# Mutations in a nanobody directed at an HxlR family regulator

The nanobody covers a largely helical surface, with an adjoining loop and a little strand, on a DNA-binding HxlR family transcriptional regulator from Streptomycetaceae. This surface combines glutamates, small residues that leave the backbone accessible, and leucine and arginine side chains. All structures and binding effects are computed estimates that await experimental testing.

Target sequence: MEEEELCPCRPLLDRLGDRWSALTLSLLGEGPAYFGELERRMSPVSRKVLTQTLRGLERDGLVLRTVEQSPVVRVSYALSELGASLTGPLLAIRRWTDRHQPSVDAARSAYDAARPSPGVTALRERAAAGRATSVA

Starting nanobody sequence: QVQLVESGGGLVQPGRSLRLSCAASGYGVPYWKMAWYRQAPGKQRELVASILYGGITDYADSVKGRFTISRDNGKNTVYLQMNSLKPEDTAVYYCNVGGGRYWGQGTQVTVSS

The predicted pose of the binder on its target:
């Protein structure tokens, strides 16, 4: 069974988890932007990656592309209504991550320290023995 | 072309309330983040509150619990309810949309006895 058949939402979820897609949506939540403006604000993104990111977001119906011809030809990007509706959920995930990343890091460290392996077990036993003799 | 018209400023005593309004017009505006900034004499302009299309809000620490931002997407209007006003809230309040691109002319709020 293909992964996409198990979760038809997976391609959109993968896009929203993409660093550049999420950042682009967040920046456009503030209002429209020109390509060069996005490129500068998303440094060090490459032009190729930004182009691919914007094409994917446009294909998903989240971003609208407009060619402006005066006084010079420029391409601008803006959120569609669908894209705008997604900025709140994205911000909520980011706020959760900012608040809780230390707790996640602590849990990962505790898990890694508890996993048995000959090297880790020996190191923990030596550290515990050293701590017991020096605590006195 | 984006147009922003603020209203609701004035002179009030400490502890009173004001409600600011900003009517916005222009293509695409209903989907953009809307915000209120303020600038006191001799100070830099600072964010007061912002609100996304979906209603998610953010506030400066100095106004949390006293000010409430809201929006009516059907009228393209953003509001700032300012309760328990203090003299340090005295400033020109500016409506902003489009991530700093478009600003209103500002409305004066003065809190003094």
């Amino acid at each position: 069974m293909e992964e996409e058949e198990l979760c038809p939402c997976r391609p959109l979820l993968d896009r929203l988890g993409d660093r550049w897609s999420a950042l682009t949506l967040s920046l456009l939540g503030e209002g429209p932007a020109y390509f060069g403006e996005l490129e500068r604000r998303m440094s060090p993104v490459s032009r190729k990656v930004l182009t691919q990111t914007l094409r994917g977001l446009e294909r998903d119906g989240l971003v609208l592309r407009t060619v402006e011809q005066s006084p010079v030809v420029r391409v601008s990007y803006a959120l569609s209504e669908l894209g705008a509706s997604l900025t709140g959920p994205l911000l909520a995930i980011r706020r959760w991550t900012d608040r809780h990343q230390p707790s996640v890091d602590a849990a990962r460290s505790a898990y890694d320290a508890a996993r048995p392996s000959p090297g880790v077990t020996a190191l923990r036993e030596r550290a515990a023995a050293g701590r017991a003799t020096s605590v006195a | 072309q984006v147009q922003l018209v603020e209203s609701g400023g004035g002179l009030v005593q400490p502890g009173r309330s004001l409600r600011l309004s900003c009517a916005a017009s222009g293509y695409g505006v209903p989907y953009w983040k809307m915000a209120w900034y303020r600038q006191a004499p001799g100070k830099q302009r600072e964010l007061v509150a912002s609100i996304l299309y979906g209603g998610i809000t953010d506030y400066a620490d100095s106004v949390k619990g006293r000010f409430t931002i809201s929006r009516d997407n059907g009228k393209n209007t953003v509001y700032l309810q300012m309760n328990s006003l203090k003299p340090e809230d005295t400033a020109v309040y500016y409506c902003n949309v489009g991530g700093g691109r478009y600003w209103g002319q500002g409305t004066q709020v003065t809190v003094s006895s």

Residues are numbered sequentially along each chain, not by an antibody scheme, and CDR1 to CDR3 are the nanobody's binding loops. Each mutant is built from the baseline, the best design up to that point.

(1) Val97Tyr and Gly98Arg alter CDR3, where Val97 grazes target Glu30 and Gly98 forms a backbone-to-backbone hydrogen bond with it. Introduced into the baseline, the pair produces a predicted loss in binding. No reliable bound arrangement emerges, so the new contacts are unknown. Two large side chains may obstruct the close approach of the backbones, although their effects cannot be separated.

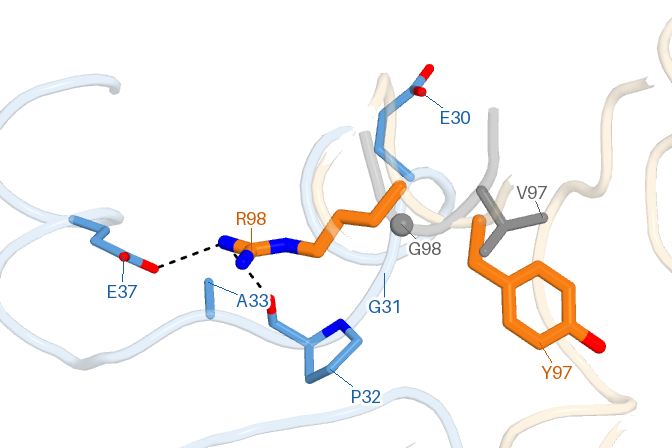
Gly98Arg and Val97Tyr near target Glu30 to Ala33 and Glu37, with old side chains in gray, new ones in orange and target residues in blue. These views use one predicted model apiece and draw its polar contacts as dashes; the description keeps to bonds found in a majority of the models.

(2) Tyr53Lys and Ile56Tyr lie in CDR2. Tyr53 hydrogen bonds to target Glu81 and rests against Glu81, Ala84 and Ser85, while Ile56 covers target Gly88. The binder carrying both is predicted to underperform the baseline, and its position on the target is uncertain. Lysine could in principle pair with the glutamate, but it may be a poor substitute for a flat ring against this helix. A contribution from Ile56Tyr remains possible.

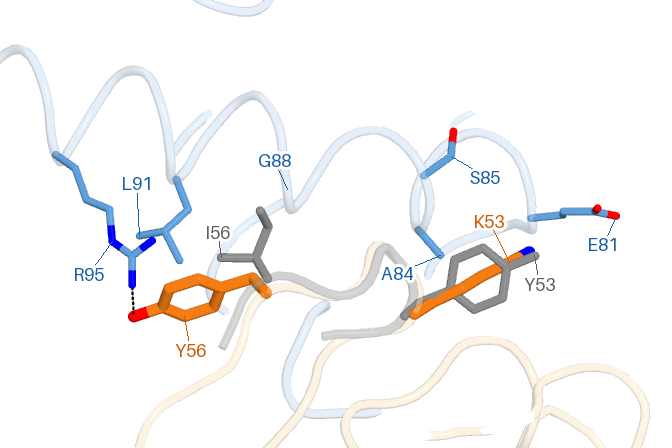
Tyr53Lys and Ile56Tyr with target Glu81, Ala84, Ser85, Gly88, Leu91 and Arg95.

(3) Lys33His is combined with Asp58Gln. In CDR1, Lys33 makes a backbone hydrogen bond to target Gly29 and lies against Glu30, forming a salt bridge. Asp58, in CDR2, only brushes target Arg95. The prediction is reduced binding, with no well-defined complex. Histidine is shorter than lysine and mostly uncharged, so it plausibly suits the glutamate less well, but neither mutation is tested alone.

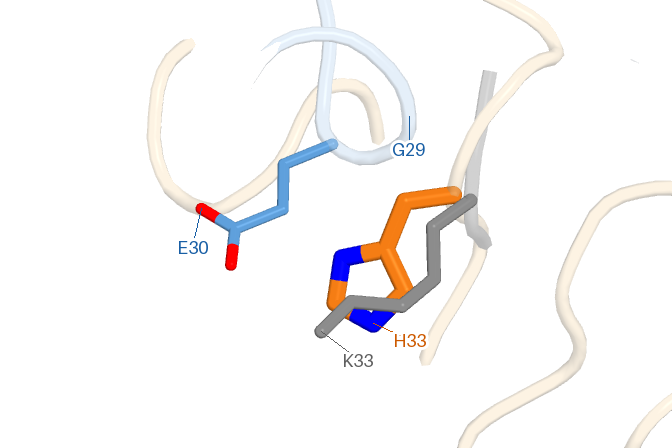
Lys33His, laid onto the earlier design's pose, beside target Gly29 and Glu30.

(4) Leu52Ile changes a CDR2 residue that touches target Thr87 and Leu91. Arg101Lys changes a CDR3 residue that hydrogen bonds to the backbone of target Pro32 and forms a salt bridge with Glu37. Built from the baseline, this mutant is the stronger predicted binder, and both mutations are carried forward. Lys101 preserves both polar interactions, while Ile52 keeps Thr87 but loses Leu91. These contacts do not explain the gain or show which mutation supplies it.

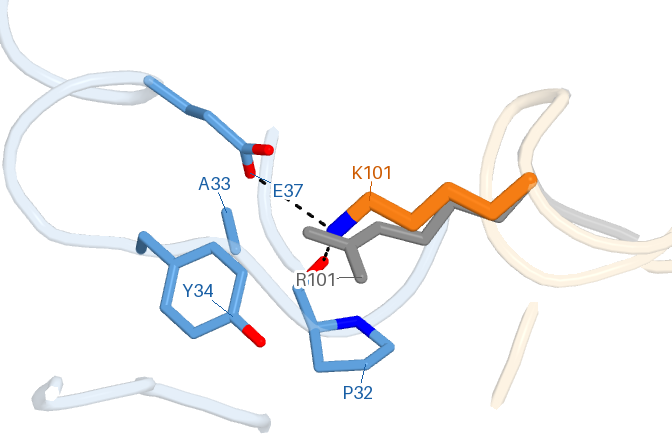
Arg101Lys with target Pro32, Ala33, Tyr34 and Glu37.

(5) Trp32Leu replaces the CDR1 ring that lies over target Gly31 and Pro32. In the new baseline, it produces a large loss in predicted binding, and the nanobody can no longer be placed reliably. Glycine and proline offer a shallow surface well suited to a broad aromatic face, which the smaller, branched leucine probably cannot cover.

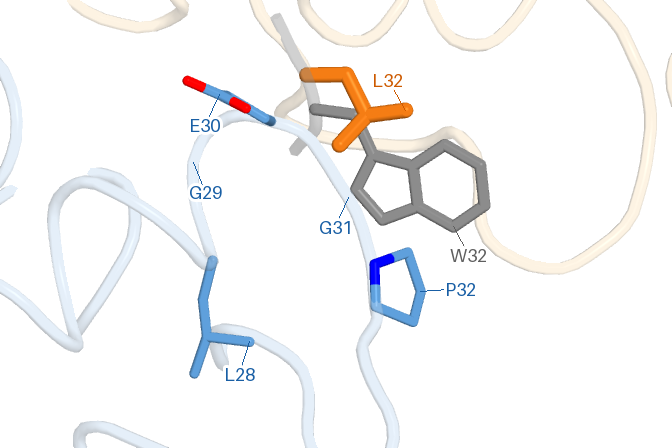
Trp32Leu beside the target stretch from Leu28 to Pro32.

(6) Ile56Phe enlarges a CDR2 side chain that, in this baseline, touches target Gly88 and Leu91. The binder carrying it roughly matches the baseline in computed binding, and isoleucine is retained. Phe56 keeps both contacts and also reaches target Ala92 and Arg95. There appears to be room for a ring here, but covering more of the helix brings no evident benefit.

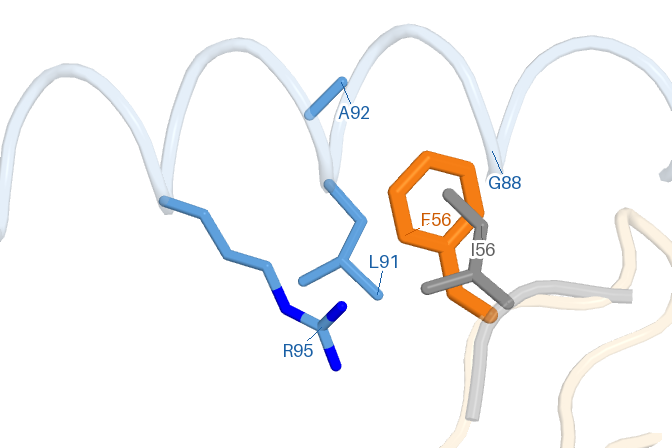
Ile56Phe with target Gly88, Leu91, Ala92 and Arg95.

(7) Asp58Tyr replaces the CDR2 aspartate that marginally contacts target Arg95. The prediction is essentially unchanged binding, and the baseline stands. Tyr58 makes no persistent contact with the target. Since the negative charge is removed without clear cost, its proximity to the arginine probably contributes little.

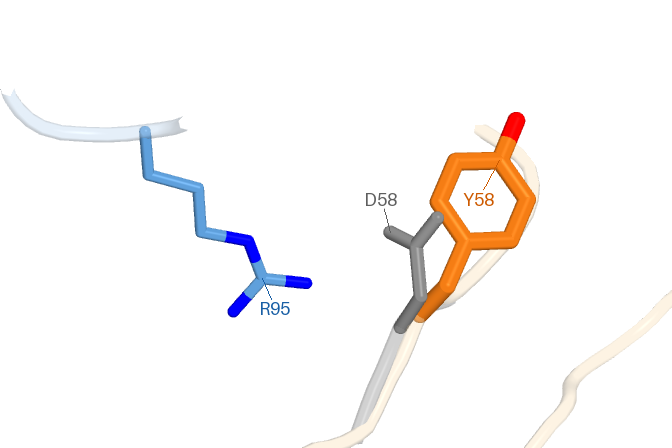
Asp58Tyr with target Arg95.

(8) Tyr31Asn and Trp32Met remove adjacent CDR1 rings, the first resting on target Glu81 and Ala84 and the second on target Gly31 and Pro32. Compared with the baseline, this mutant is by far the weaker predicted binder. It adopts no dependable binding position. The result resembles that of Trp32Leu and fits a need for an aromatic residue at binder position 32, although the small, polar Asn31 may add to the loss.

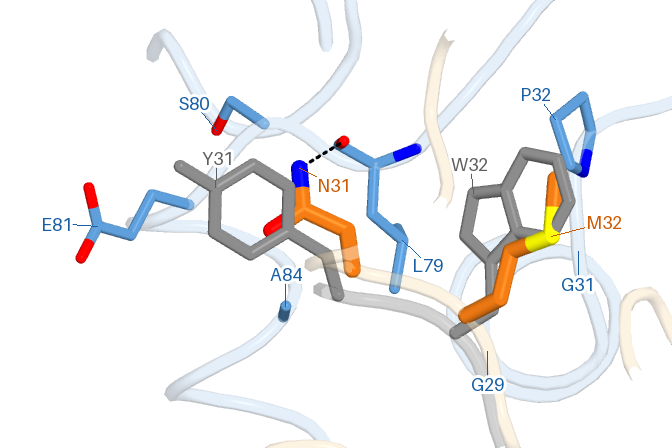
Tyr31Asn and Trp32Met with target residues including Gly31, Pro32, Glu81 and Ala84.

(9) Tyr53Val shortens the CDR2 residue that hydrogen bonds to target Glu81 and lies against Ala84 and Ser85. Introduced into the baseline, it produces a large predicted loss in binding. The modelled complex is too uncertain to assign contacts. Valine lacks both the ring and the hydroxyl, and is probably too short to cover these small helix residues.

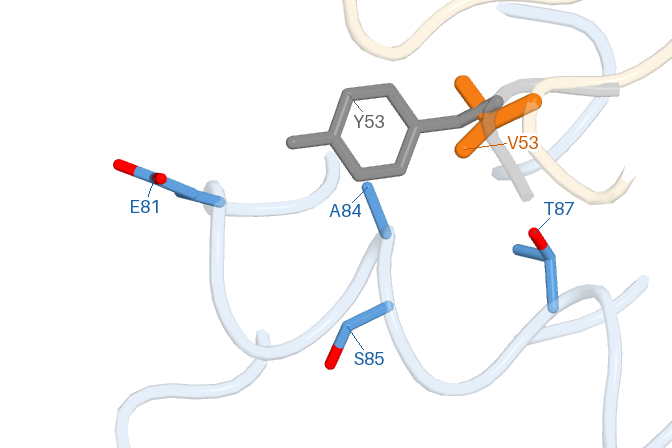
Tyr53Val with target Glu81, Ala84, Ser85 and Thr87.

(10) Trp32Phe puts a smaller aromatic ring at the CDR1 position facing target Gly31 and Pro32. This binder is predicted to underperform the baseline, though less severely than the leucine mutant. Phe32 still contacts both target residues. The comparison suggests that an aromatic face preserves the binding arrangement and that the larger ring system of tryptophan serves it better.

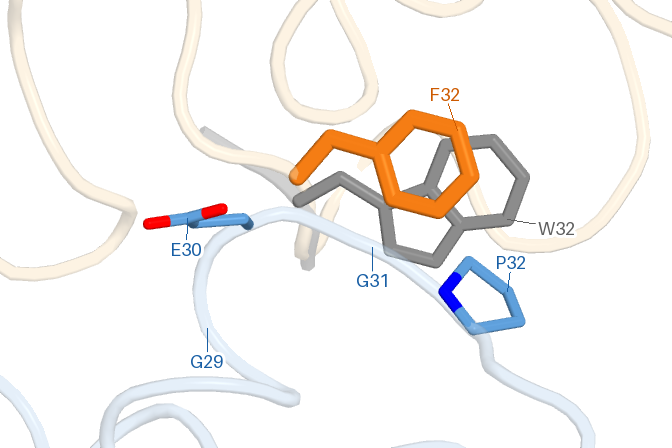
Trp32Phe with target Gly29, Glu30, Gly31 and Pro32.

(11) Ile52Thr and Asp58Asn alter CDR2, where Ile52 sits against target Thr87 and Asp58 skims target Arg95. The prediction is sharply reduced binding, without a trustworthy bound structure. Because position 58 tolerates tyrosine, the smaller, more polar side chain at position 52 is the likelier cause, but this pair does not isolate it.

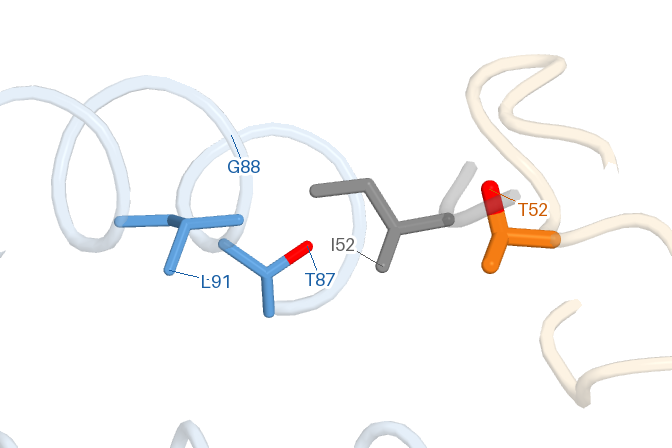
Ile52Thr with target Thr87, Gly88 and Leu91.

(12) Tyr53Ile replaces the CDR2 tyrosine that bonds to target Glu81 and covers Ala84 and Ser85. Relative to the baseline, the mutant is a much weaker predicted binder, and its placement is unresolved. Isoleucine thus behaves like valine despite its extra carbon. Hydrophobicity alone seems insufficient here, and the reach and flat shape of the ring probably matter.

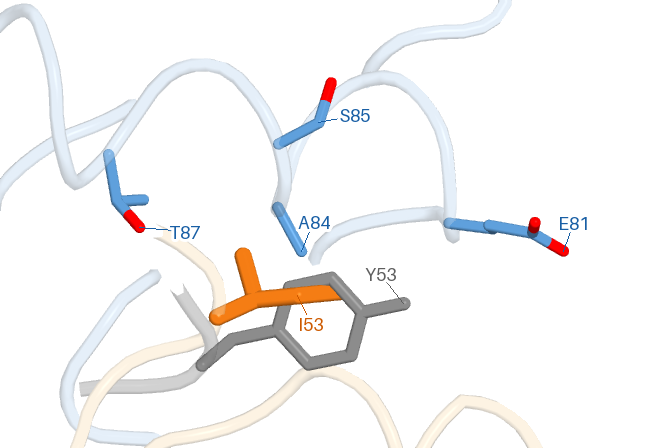
Tyr53Ile with target Glu81, Ala84, Ser85 and Thr87.

(13) Pro30Val changes a CDR1 residue that has no sustained contact with the target. Introduced into the baseline, it produces a predicted gain in binding and is carried forward. Val30 makes no lasting contact either, so direct interactions do not account for the result. One possibility is that removing proline's backbone constraint lets binder residues 31 to 33 settle more favorably.

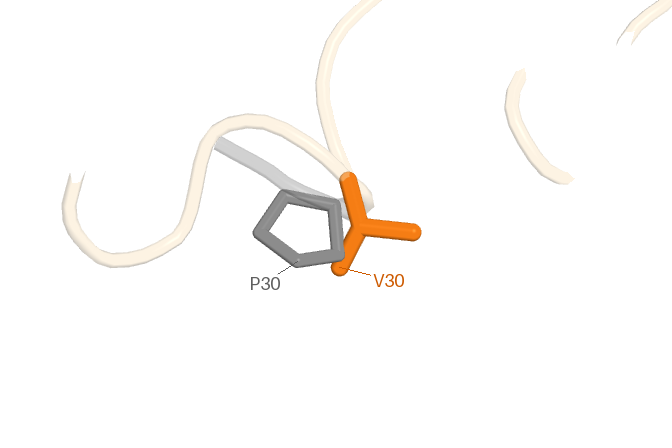
Pro30Val, with no target residue close enough to be drawn.

(14) Ile56Val trims the CDR2 side chain on target Gly88 and Leu91, and Val97Thr introduces a hydroxyl where CDR3 lightly touches target Glu30. The binder carrying both is predicted to outperform the baseline and replaces it. Val56 retains only Leu91, Thr97 remains at the fringe of Glu30, and binder Tyr53 regains its packing against target Glu81. A small adjustment in how the nanobody sits may underlie the gain, which cannot be assigned to either mutation.

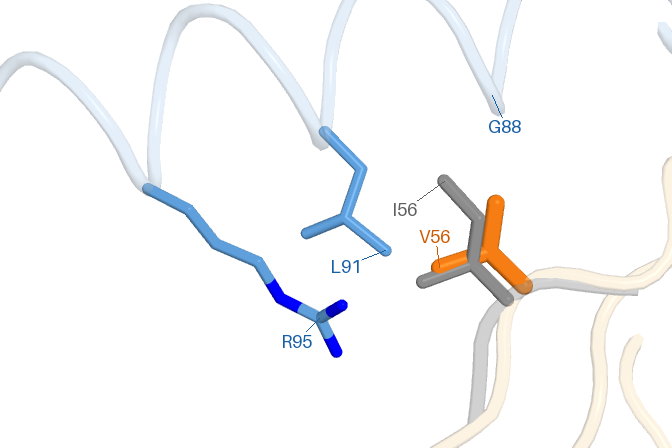
Ile56Val with target Gly88, Leu91 and Arg95.

(15) Tyr31Phe is paired with Lys101Ile. Tyr31, in CDR1, contacts target Glu81 and Ala84, while Lys101, in CDR3, bonds to the backbone of target Pro32 and pairs with Glu37. The prediction is reduced binding, so neither is kept. Phe31 maintains the tyrosine's contacts, whereas Ile101 has no stable partner on the target. Loss of the salt bridge and hydrogen bond is the likely explanation, although Lys101Ile is not examined alone.

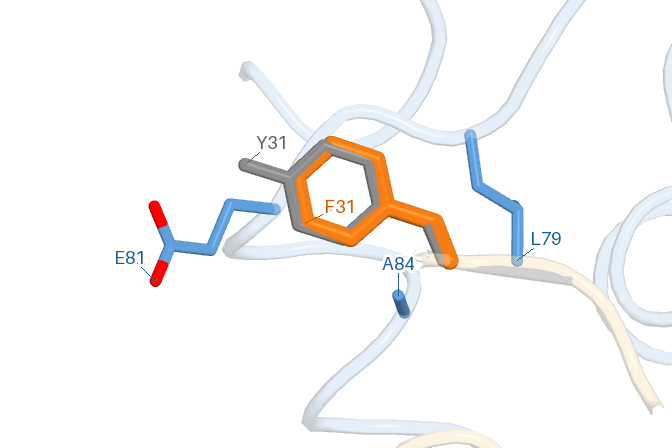
Tyr31Phe with target Leu79, Glu81 and Ala84.

(16) Tyr31Leu and Tyr53Phe change the CDR1 and CDR2 tyrosines that share target Glu81 and Ala84. Tyr53 also touches target Ser85 and hydrogen bonds to Glu81. This mutant is predicted to be neither clearly stronger nor weaker than the baseline, which stays in place. Both new side chains preserve the packing, but the hydrogen bond disappears. Unless the mutations offset each other, the ring at position 53 matters more than its hydroxyl.

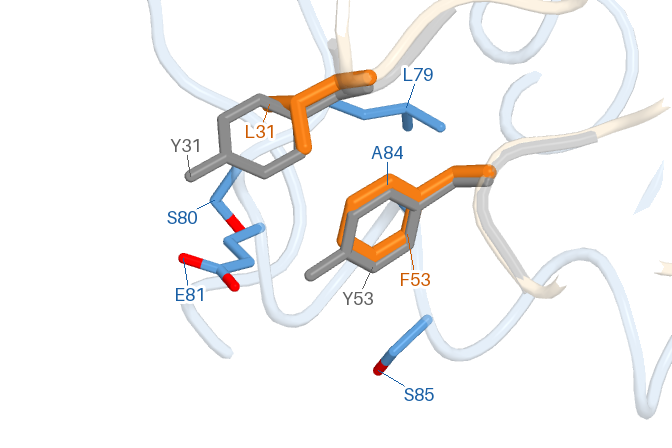
Tyr31Leu and Tyr53Phe with target Leu79, Ser80, Glu81, Ala84 and Ser85.

(17) Tyr31His and Tyr53Phe replace the same tyrosines on the target patch formed by Glu81, Ala84 and Ser85. Introduced into the baseline, they produce no net change in predicted binding and are not adopted. His31 lies against Glu81 and Ala84, and Phe53 again keeps its packing without the hydrogen bond. Binder position 31 therefore appears to accept chemically different side chains that cover the same spot.

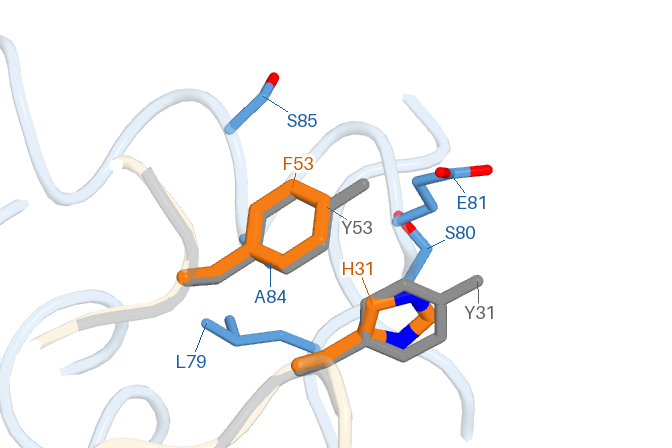
Tyr31His and Tyr53Phe with target Leu79, Ser80, Glu81, Ala84 and Ser85.

The best design overall is mutant 14, which carries Pro30Val, Leu52Ile, Ile56Val, Val97Thr and Arg101Lys. Its predicted binding is far better than that of the starting nanobody, and its interface is modelled with moderate confidence.

Final sequence: QVQLVESGGGLVQPGRSLRLSCAASGYGVVYWKMAWYRQAPGKQRELVASIIYGGVTDYADSVKGRFTISRDNGKNTVYLQMNSLKPEDTAVYYCNTGGGKYWGQGTQVTVSS

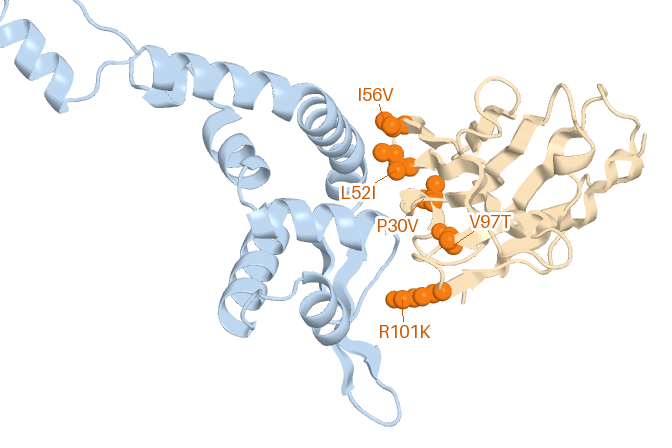
The whole final complex, with the target in pale blue, the binder in pale orange and the side chains that differ from the start as orange spheres.

Against this target, the predictions favor aromatic faces at two binder positions. Position 32, over target Gly31 and Pro32, does best with tryptophan, less well with phenylalanine and much worse with leucine. Position 53, over target Glu81, Ala84 and Ser85, favors a ring: tyrosine serves, as does phenylalanine in the pairs examined, while valine and isoleucine are costly. Nearby, the favored design places isoleucine at position 52 against target Thr87 and valine at position 56 against target Leu91.

Among polar contacts, the predictions favor a positive side chain at binder position 101 for target Glu37, and lysine at position 33 beside target Glu30, although the latter salt bridge is absent from the final model. Both preferences rest on paired mutations. Backbone hydrogen bonds also persist, from binder Lys33 to target Gly29, binder Thr57 to target Arg95, and binder Gly98 and Gly99 to target Glu30.

Binder positions 31 and 58 appear more permissive, and position 30 favors valine over proline despite lacking a steady contact. The predictions argue most firmly against aliphatic replacements for the rings at positions 32 and 53. More tentatively, they argue against a small polar residue at 52, loss of the charge at 101, and bulky side chains at 97 and 98, where the two backbones meet.